# Reading a nanobody interface on a Nudix hydrolase domain protein

The target, a Nudix hydrolase domain-containing protein from the Terrabacteria group: MQTLREKTISSEIKYTGYIINVRRDDVLLSDGKEHFREVVEHPGGVVIVPVTENNDIILVKQWRYPIGQELIELPAGKLTRGEDPFLAAKRELQEETGYSAESWESLGFIYTAPGFCDEKLYLYKAYDLSFSETNLDYGEIIEPLIVNIDLAWSMIKEGKITDAKTIIGLSLIK

The starting binder, a 114-residue nanobody: QVQLQESGGGLVQAGGSLRLSCAASGSDVSDKFMGWYRQAPGKQREFVAISHKGKGYYAGSVKGRFTISRDNAKNTVYLQMNSLEPEDTAVYYCNVLIGFKQYWGQGTQVTVSA

This is the structural model for those sequences.
Amino acid sequence: MQTLREKTISSEIKYTGYIINVRRDDVLLSDGKEHFREVVEHPGGVVIVPVTENNDIILVKQWRYPIGQELIELPAGKLTRGEDPFLAAKRELQEETGYSAESWESLGFIYTAPGFCDEKLYLYKAYDLSFSETNLDYGEIIEPLIVNIDLAWSMIKEGKITDAKTIIGLSLIK
Amino acid sequence: QVQLQESGGGLVQAGGSLRLSCAASGSDVSDKFMGWYRQAPGKQREFVAISHKGKGYYAGSVKGRFTISRDNAKNTVYLQMNSLEPEDTAVYYCNVLIGFKQYWGQGTQVTVSA
Repeated sequence: MQTLREKTISSEIKYTGYIINVRRDDVLLSDGKEHFREVVEHPGGVVIVPVTENNDIILVKQWRYPIGQELIELPAGKLTRGEDPFLAAKRELQEETGYSAESWESLGFIYTAPGFCDEKLYLYKAYDLSFSETNLDYGEIIEPLIVNIDLAWSMIKEGKITDAKTIIGLSLIK
Repeated sequence: QVQLQESGGGLVQAGGSLRLSCAASGSDVSDKFMGWYRQAPGKQREFVAISHKGKGYYAGSVKGRFTISRDNAKNTVYLQMNSLEPEDTAVYYCNVLIGFKQYWGQGTQVTVSA
């Protein structure tokens, strides 16, 4: 039986970065032909959908250098080596929004760009929120954008929210 | 930069009505997401209503009682608040989203007595 699996012949690291590595693999395709794959290695991350008692969503604004613009997004952050995704989600929620949550639900995970990047994002719903100011003192202005669900979907329709993980996270709590 | 000026707050009995106004200056806001949030003491700021392109979006707790509207010639958004309840007591803040930045008014106090 022919498998879809491709076999690695050789691998070469082309770039070792602070966040990502890039490698080029020579591979044997499932039809027996040789080809190559360019792979971005990424530590993965977490995405938090923080829901208030009034069914509002806490969003943040991020400058996204690769596209040269600001995006409206769910709170999110990268995993560090060996870090449990759930503990990372708790940390990132507080660091980016100043909120903590007493209740959490796993929403599963997604691959963001599996054609060339192994980034995996774990998603969580957070509720029973409490505000804390502990991470707002290091000189960064953090002002969340708080919207209800219906308004968030109108903003998606109107192109104000274009971030994929944000749209997916919002869809998973419908 | 845009500046927002609220007016129309005050003290009213339960079952009464108030109309809030928010006049914007320094930028045309006619095509922006603009409206109202509120915050009671010791509570999180919460969404009340936003107007965009002739459509209003309302929190569940105010739907059917509050109506958001605009006068684009005056660069102003209005919140008609009917059937007010003590739970509507809060500081009401005008909000507009321009680009990706929120702008806020100074707030106007609404107090609903039993």

Residues are numbered sequentially along each chain, not by an antibody scheme. Every structure and outcome here comes from computation, not measurement.

The site includes a target helix carrying Asp150, Leu151, Ser154, Met155 and Glu158, which faces the binder's CDR1 and CDR2 loops. Binder framework residues meet the target's Asn54, Glu143, Ile146 and Asn148, while CDR3 reaches the target's Lys61, Pro144, Leu145 and Lys160.

Each mutant carries one or more swaps in the binder and is compared with the template, the best design so far. The starting nanobody is the first template.

## Mutant 1: Y57F

Is the Y57F mutant predicted to gain or lose affinity?

Result: It loses a great deal of predicted affinity, and the template stays.

Binder Tyr57, in CDR2, lies against the target's Asp150, Leu151 and Ser154 and hydrogen-bonds to Ser154. Phenylalanine keeps the ring but lacks the hydroxyl. That may matter in this background, but the mutant cannot be placed reliably on the target, so the cause is uncertain.

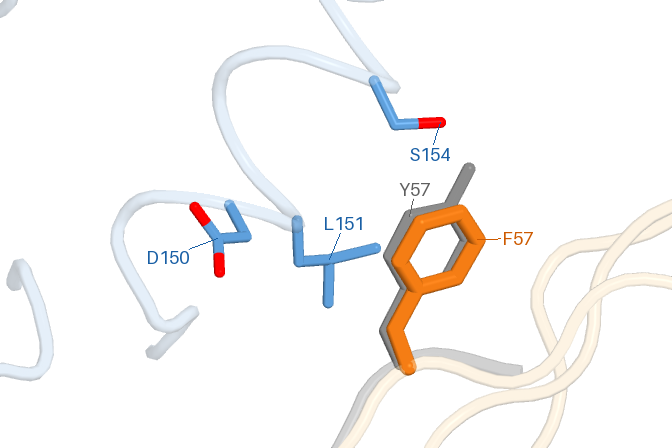
Y57F laid onto the template's pose near Asp150, Leu151 and Ser154, with the old side chain gray, the new one orange and target residues blue. These views use one predicted model apiece and draw its polar contacts as dashes; the discussion ignores those that don't recur across predictions.

## Mutant 2: Y58K

What impact does Y58K have on modelled binding strength?

Result: Modelled strength decreases, so the swap is dropped.

Binder Tyr58, also in CDR2, only grazes the target's Asn148. Lysine trades its ring for a flexible, charged chain, and no dependable pose emerges. So faint a contact does not explain the loss.

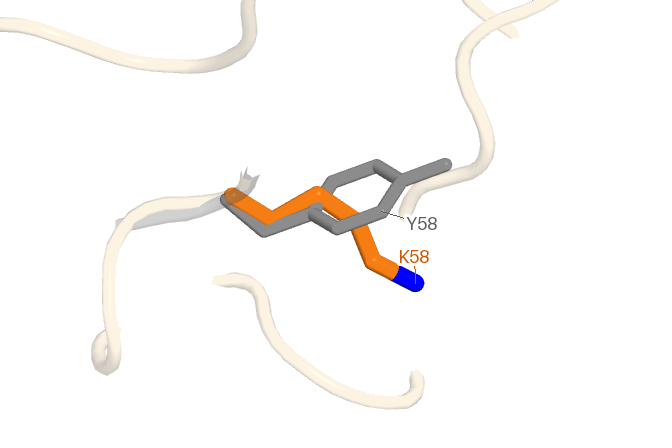
Y58K laid onto the template's pose, with no target residue near enough to draw.

## Mutant 3: Y57R and G99L

If Y57R and G99L are made together, is binding expected to suffer?

Result: Yes, predicted binding suffers badly. Neither swap is kept.

Arginine removes the binder's Tyr57 ring from the target helix. In CDR3, leucine adds bulk at Gly99, whose backbone hydrogen-bonds to the target's Lys160. The mutant's placement is uncertain, and either swap could be responsible.

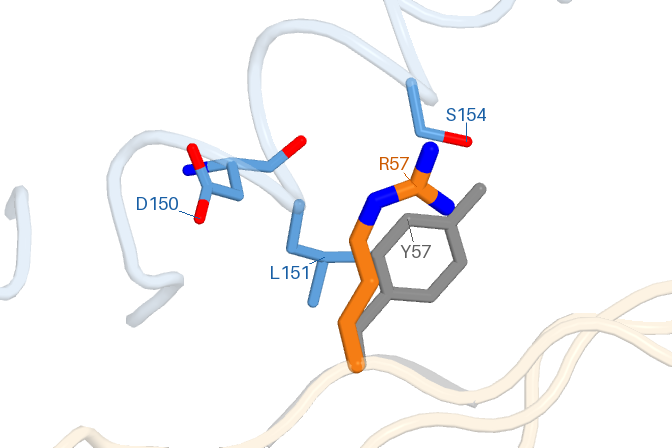
Y57R laid onto the template's pose beside the target's Asp150, Leu151 and Ser154.

## Mutant 4: H52F

Does H52F bring a predicted gain or loss of affinity?

Result: It brings a large predicted loss and is set aside.

Binder His52, in CDR2, rests against the target's Glu158. Phenylalanine is larger and has no polar atoms to offer a carboxylate, which plausibly makes it a poorer neighbor. There is no trustworthy pose to confirm this.

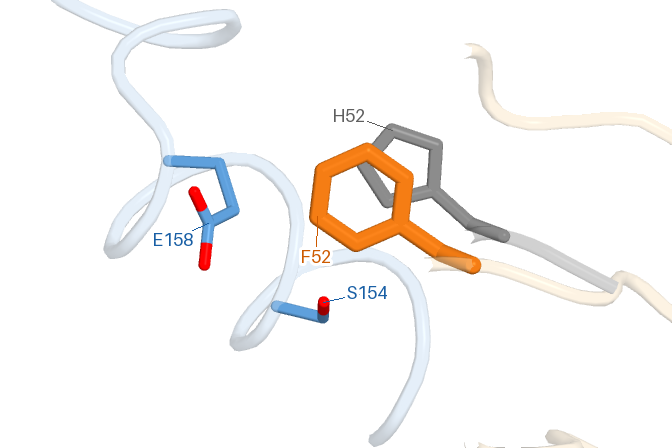
H52F near the target's Ser154 and Glu158.

## Mutant 5: I50F and K101Y

How do I50F and K101Y affect computed binding strength?

Result: Computed strength falls sharply, and the template is unchanged.

Binder Ile50, in CDR2, makes a hydrophobic contact with the target's Leu151, while Lys101, in CDR3, just brushes the target's Lys61. Both become bulky aromatics. A ring could crowd Leu151, but with paired swaps and an unresolved pose, neither can be singled out.

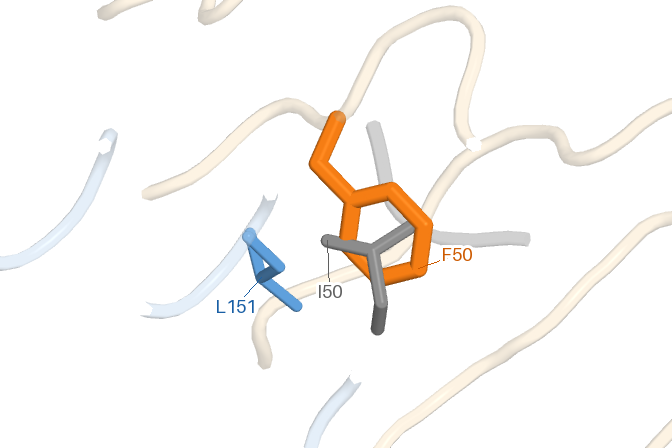
I50F next to the target's Leu151.

## Mutant 6: Y57R

With Y57R alone, would predicted binding suffer?

Result: Yes, it is predicted to suffer, so the template stays.

Arginine might seem a match for the target's Asp150, but it gives up the binder's aromatic face against Leu151 and Ser154, and the model finds no convincing pose. The loss is milder than in mutant 3, suggesting that G99L adds a cost there.

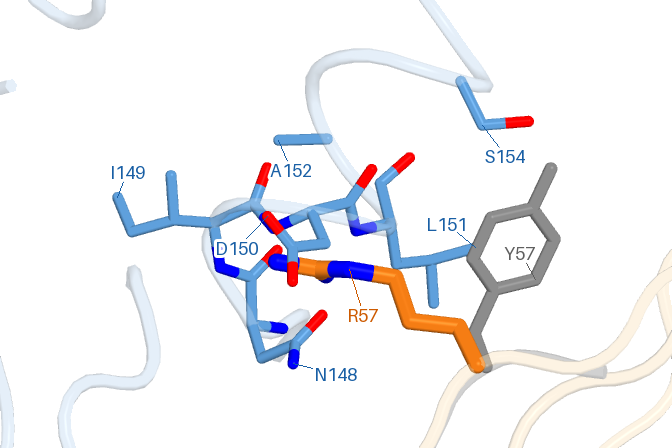
Y57R laid onto the template's pose, among target residues including Asn148, Asp150, Leu151 and Ser154.

## Mutant 7: K53T and F100L

Does the mutant with K53T and F100L gain or lose modelled affinity?

Result: It loses modelled affinity heavily. Both swaps are discarded.

Binder Lys53, in CDR2, forms a salt bridge with the target's Glu158, which neutral threonine cannot do. Binder Phe100, in CDR3, hydrogen-bonds to the target's Lys61 through its backbone, which leucine could in principle still do. The pose is unreliable, and the two effects cannot be separated.

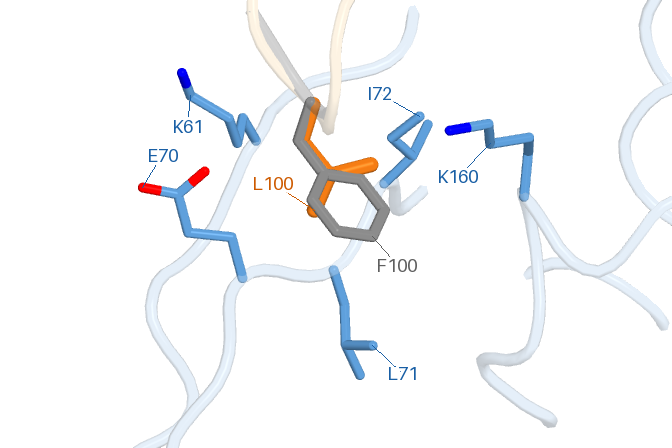
F100L laid onto the template's pose near the target's Lys61, Glu70, Ile72 and Lys160.

## Mutant 8: K53R and Q102L

What do K53R and Q102L do to predicted binding strength?

Result: Predicted strength decreases, and neither is carried forward.

Arginine keeps the binder's positive charge opposite the target's Glu158, though with a different shape. Binder Gln102, in CDR3, touches the target's Leu145 and hydrogen-bonds to the backbone of Pro144, a bond leucine's side chain cannot make. Either change might explain why no clear pose forms.

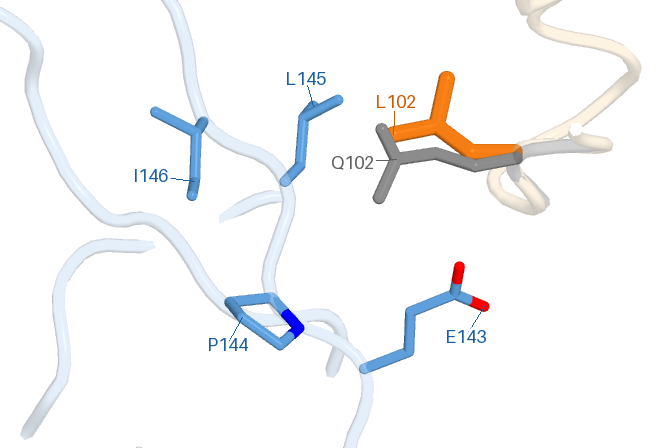
Q102L laid onto the template's pose beside the target's Glu143, Pro144, Leu145 and Ile146.

## Mutant 9: F100W

If F100W is made, is binding expected to suffer?

Result: Yes, predicted binding suffers greatly. The template stands.

The bond from binder Phe100 to the target's Lys61 uses the backbone, so a bigger ring adds nothing to it. Tryptophan may be too large for this spot, though the mutant's uncertain placement leaves that an inference.

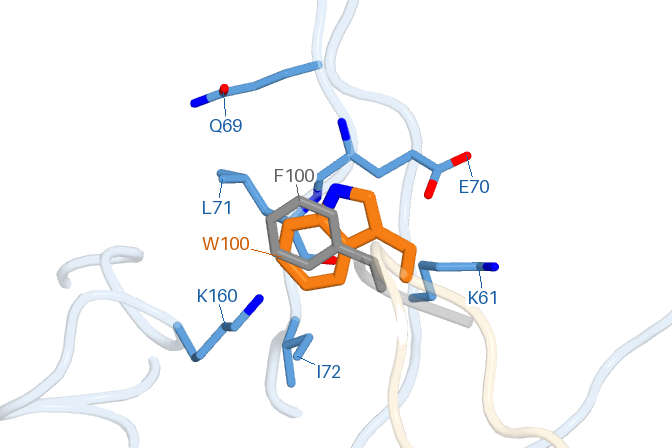
F100W laid onto the template's pose, near target residues including Lys61, Glu70, Ile72 and Lys160.

## Mutant 10: Y57F and F100V

Is the mutant with Y57F and F100V predicted to gain or lose affinity?

Result: It gains a great deal of predicted affinity and becomes the template.

Binder Phe57 still covers the target's Asp150, Leu151 and Ser154, without the hydrogen bond. Binder Val100 gives up the backbone bond to the target's Lys61 and nestles against Glu70 and Ile72. The backbone of binder Tyr58 also gains a hydrogen bond to the target's Asn148.

Only F100V separates this mutant from mutant 1, so valine makes the difference when Phe57 is present, perhaps because its compact, branched shape lets CDR3 settle against the target. Whether Y57F helps is unknown, but the hydroxyl is evidently dispensable here.

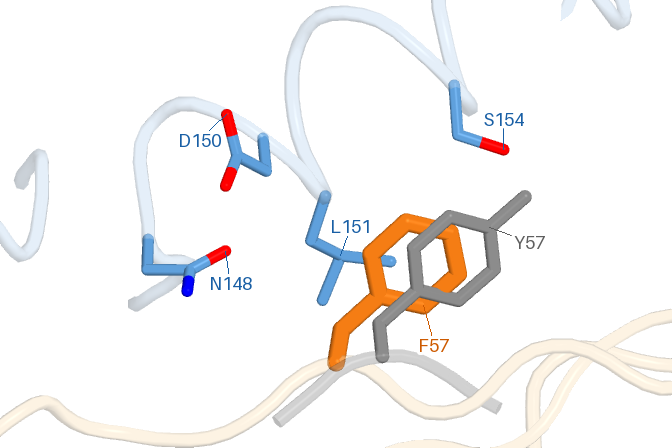
Y57F with the target's Asn148, Asp150, Leu151 and Ser154.

## Mutant 11: F33Y

What is the impact of F33Y on modelled binding strength?

Result: Modelled strength drops steeply, so mutant 10 remains the template.

Binder Phe33, in CDR1, touches the target's Leu151, Ser154, Met155, Glu158 and Lys160. Tyrosine keeps only Leu151 and Met155, and the hydrogen bond from binder Trp104 to the target's Glu143 disappears too. The added hydroxyl probably fits poorly in this snug site and shifts the binder.

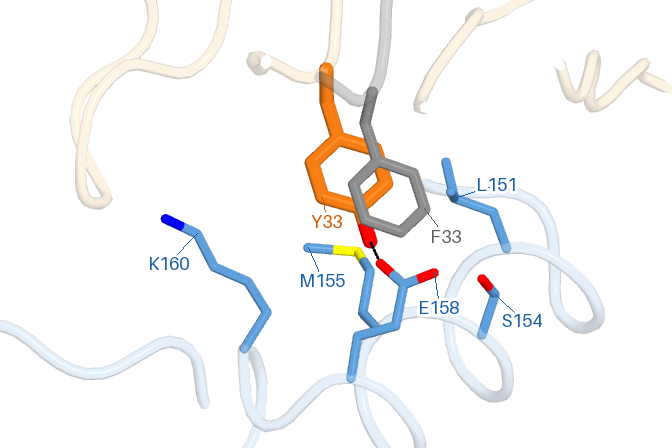
F33Y among the target's Leu151, Ser154, Met155, Glu158 and Lys160.

## Mutant 12: F57I and Y58F

Would F57I together with Y58F hurt predicted binding?

Result: Yes, predicted binding is far weaker, and both are dropped.

Isoleucine replaces the binder's flat Phe57 ring on the target helix with a branched chain. Y58F removes a hydroxyl from a residue that bonds to the target's Asn148 through its backbone. The first looks more disruptive, but this mutant, with no settled pose, cannot establish that.

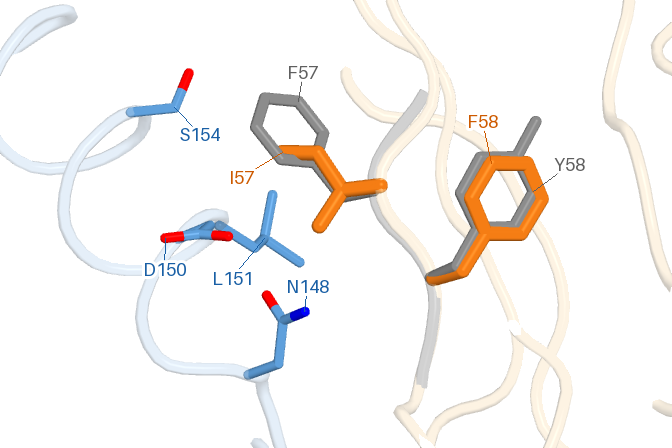
F57I and Y58F laid onto the template's pose near the target's Asn148, Asp150, Leu151 and Ser154.

## Mutant 13: F33I and F57M

Do F33I and F57M raise or lower computed affinity?

Result: They lower computed affinity greatly. The template stays.

Both swaps remove binder rings that touch the target's Leu151 and Ser154. The replacements are still hydrophobic, yet no credible pose results. Shape may matter as well as greasiness, though the blame cannot be divided.

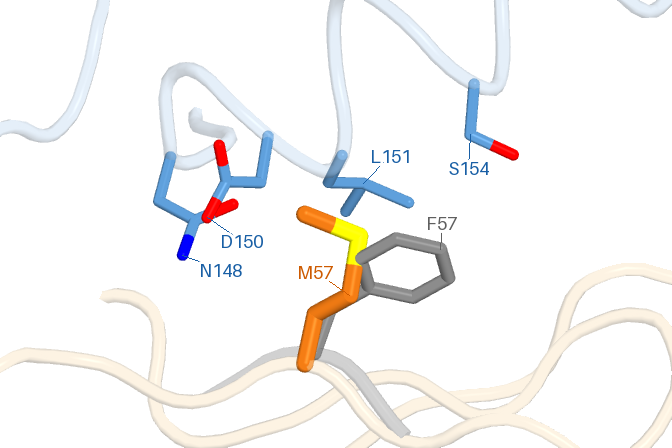
F57M laid onto the template's pose beside the target's Asn148, Asp150, Leu151 and Ser154.

## Mutant 14: K32E

How does K32E change predicted binding strength?

Result: Predicted strength increases, and this mutant becomes the template.

Binder Lys32, in CDR1, has no lasting contact with the target. Glutamate comes just within reach of the target's Lys160. Reversing the charge plausibly turns mild repulsion into attraction, although no salt bridge is seen.

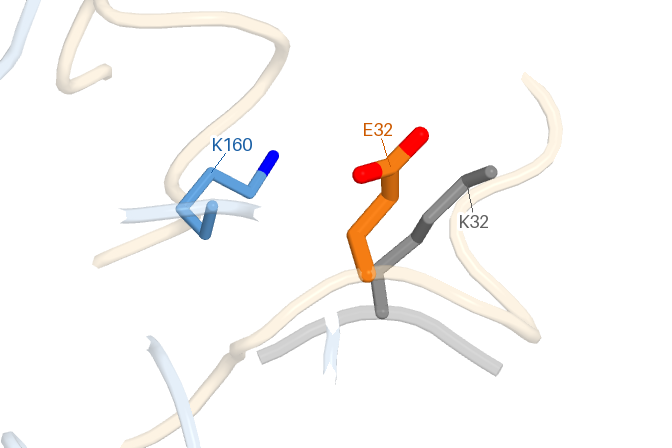
K32E near the target's Lys160.

## Mutant 15: G99D

If G99D is made, is binding expected to suffer?

Result: No, predicted binding holds about steady. With no clear gain, mutant 14 stays the template.

Like glycine, binder Asp99 hydrogen-bonds to the target's Lys160 through its backbone. The position therefore tolerates a small side chain, but the new negative charge forms no salt bridge.

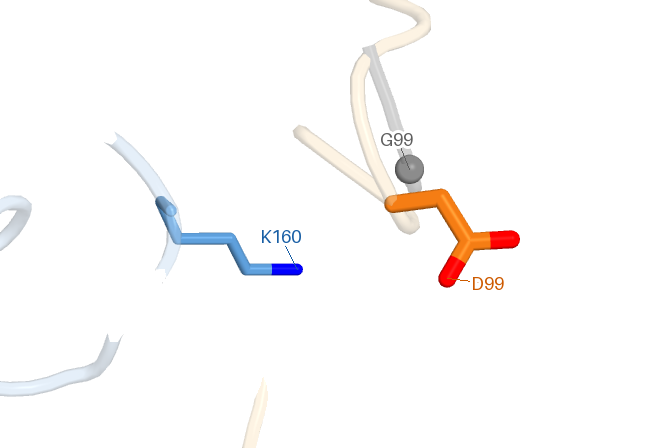
G99D beside the target's Lys160.

## Mutant 16: F57L and G99L

Does the mutant with F57L and G99L gain or lose predicted affinity?

Result: It loses much predicted affinity and is not kept.

The binder loses its ring against the target's Asp150, Leu151 and Ser154, and its placement becomes doubtful. Leucine at binder position 99 may also suit the target's Lys160 less well than glycine or aspartate does. Neither swap is tested alone.

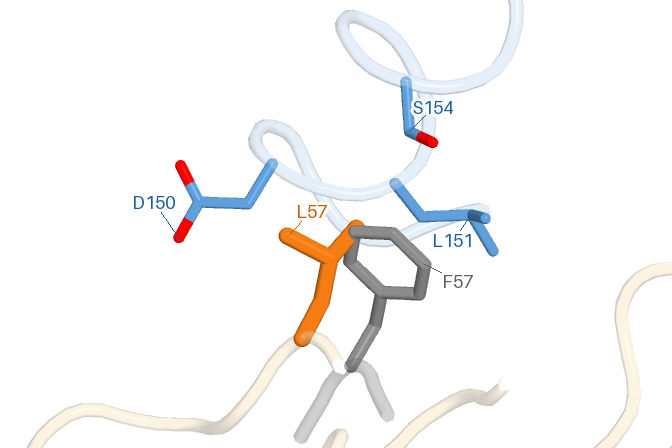
F57L near the target's Asp150, Leu151 and Ser154.

## Mutant 17: E32L and Q102L

What impact do E32L and Q102L have on modelled binding strength?

Result: Modelled strength decreases sharply, leaving the template as it is.

Binder Leu32 loses the light contact with the target's Lys160. Binder Leu102 still touches the target's Leu145, but glutamine's hydrogen bonds to Glu143 and the Pro144 backbone are gone.

The wider interface shifts too. Binder Tyr37 gains contact with the target's Leu145, and Phe47 with Ile146 and Val147. Meanwhile, binder Glu46 and Tyr58 lose their bonds to the target's Asn54 and Asn148, and Val100 leaves Lys61, which it touches in the template. The new hydrophobic contacts apparently do not repay these losses, and either swap may contribute.

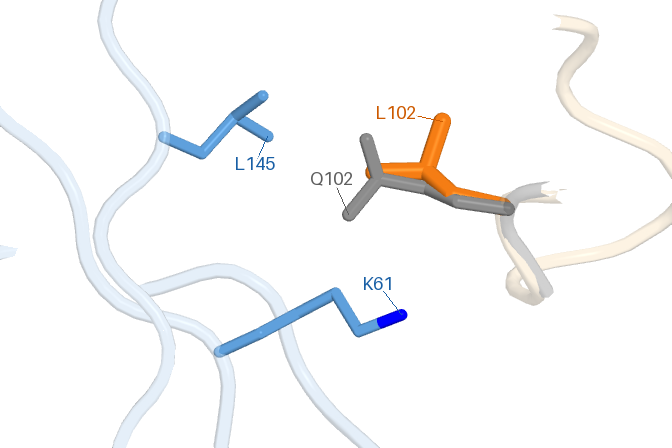
Q102L near the target's Lys61 and Leu145, with the template laid onto the mutant's pose.

## Mutant 18: Y58F

With Y58F alone, would predicted binding suffer?

Result: No, it is predicted to hold about steady, and the template is retained.

Binder Phe58 keeps the backbone hydrogen bond to the target's Asn148, so the hydroxyl appears unnecessary. This points to F57I as the likelier problem in mutant 12, although the two templates differ at position 32.

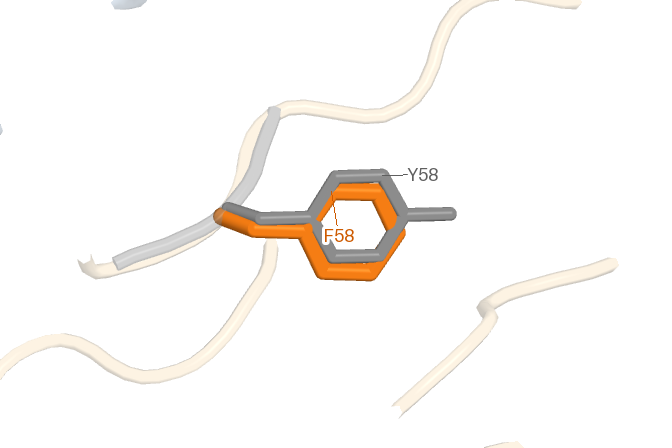
Y58F, with no target residue close enough to be shown.

## What this target wants from a binder

The best design is mutant 14, which carries K32E, Y57F and F100V. It has a confidently modelled interface and is predicted to bind far better than the starting nanobody.

Its sequence: QVQLQESGGGLVQAGGSLRLSCAASGSDVSDEFMGWYRQAPGKQREFVAISHKGKGFYAGSVKGRFTISRDNAKNTVYLQMNSLEPEDTAVYYCNVLIGVKQYWGQGTQVTVSA

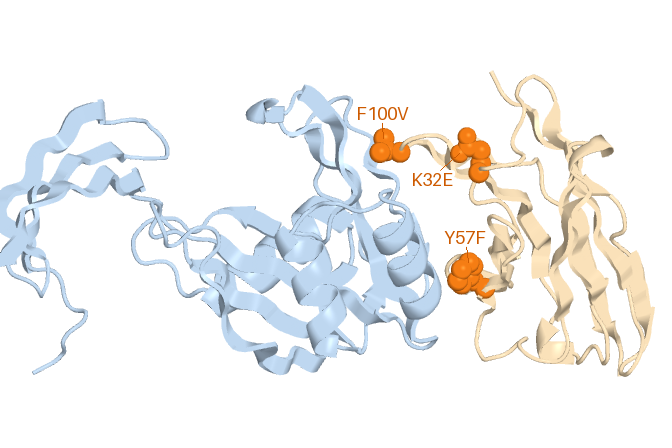
The whole final complex, with the target pale blue, the binder pale orange and the side chains that differ from the start as orange spheres.

Against the target helix around Leu151, the predictions favor aromatic rings: phenylalanine at binder position 33, and phenylalanine at 57 when paired with Val100. Binder Ile50 and Phe47 also cover Leu151, while His52 and Lys53 meet the target's Glu158.

Near the target's Lys61, Glu70 and Ile72, they favor compact valine at binder position 100. Near the target's Lys160, they prefer glutamate to lysine at 32 and accept glycine or aspartate at 99. Position 58 accepts tyrosine or phenylalanine. Binder Tyr37, Glu46, Gln102 and Trp104 supply hydrogen bonds worth preserving, though only Gln102 is varied, and never alone.

The predictions argue against tyrosine at binder position 33, phenylalanine at 52, arginine at 57, lysine at 58 and tryptophan at 100. Aliphatic residues at 33 or 57, leucine at 99 or 102, a ring at 50 and replacements for Lys53 are also disfavored, but only on the evidence of paired swaps.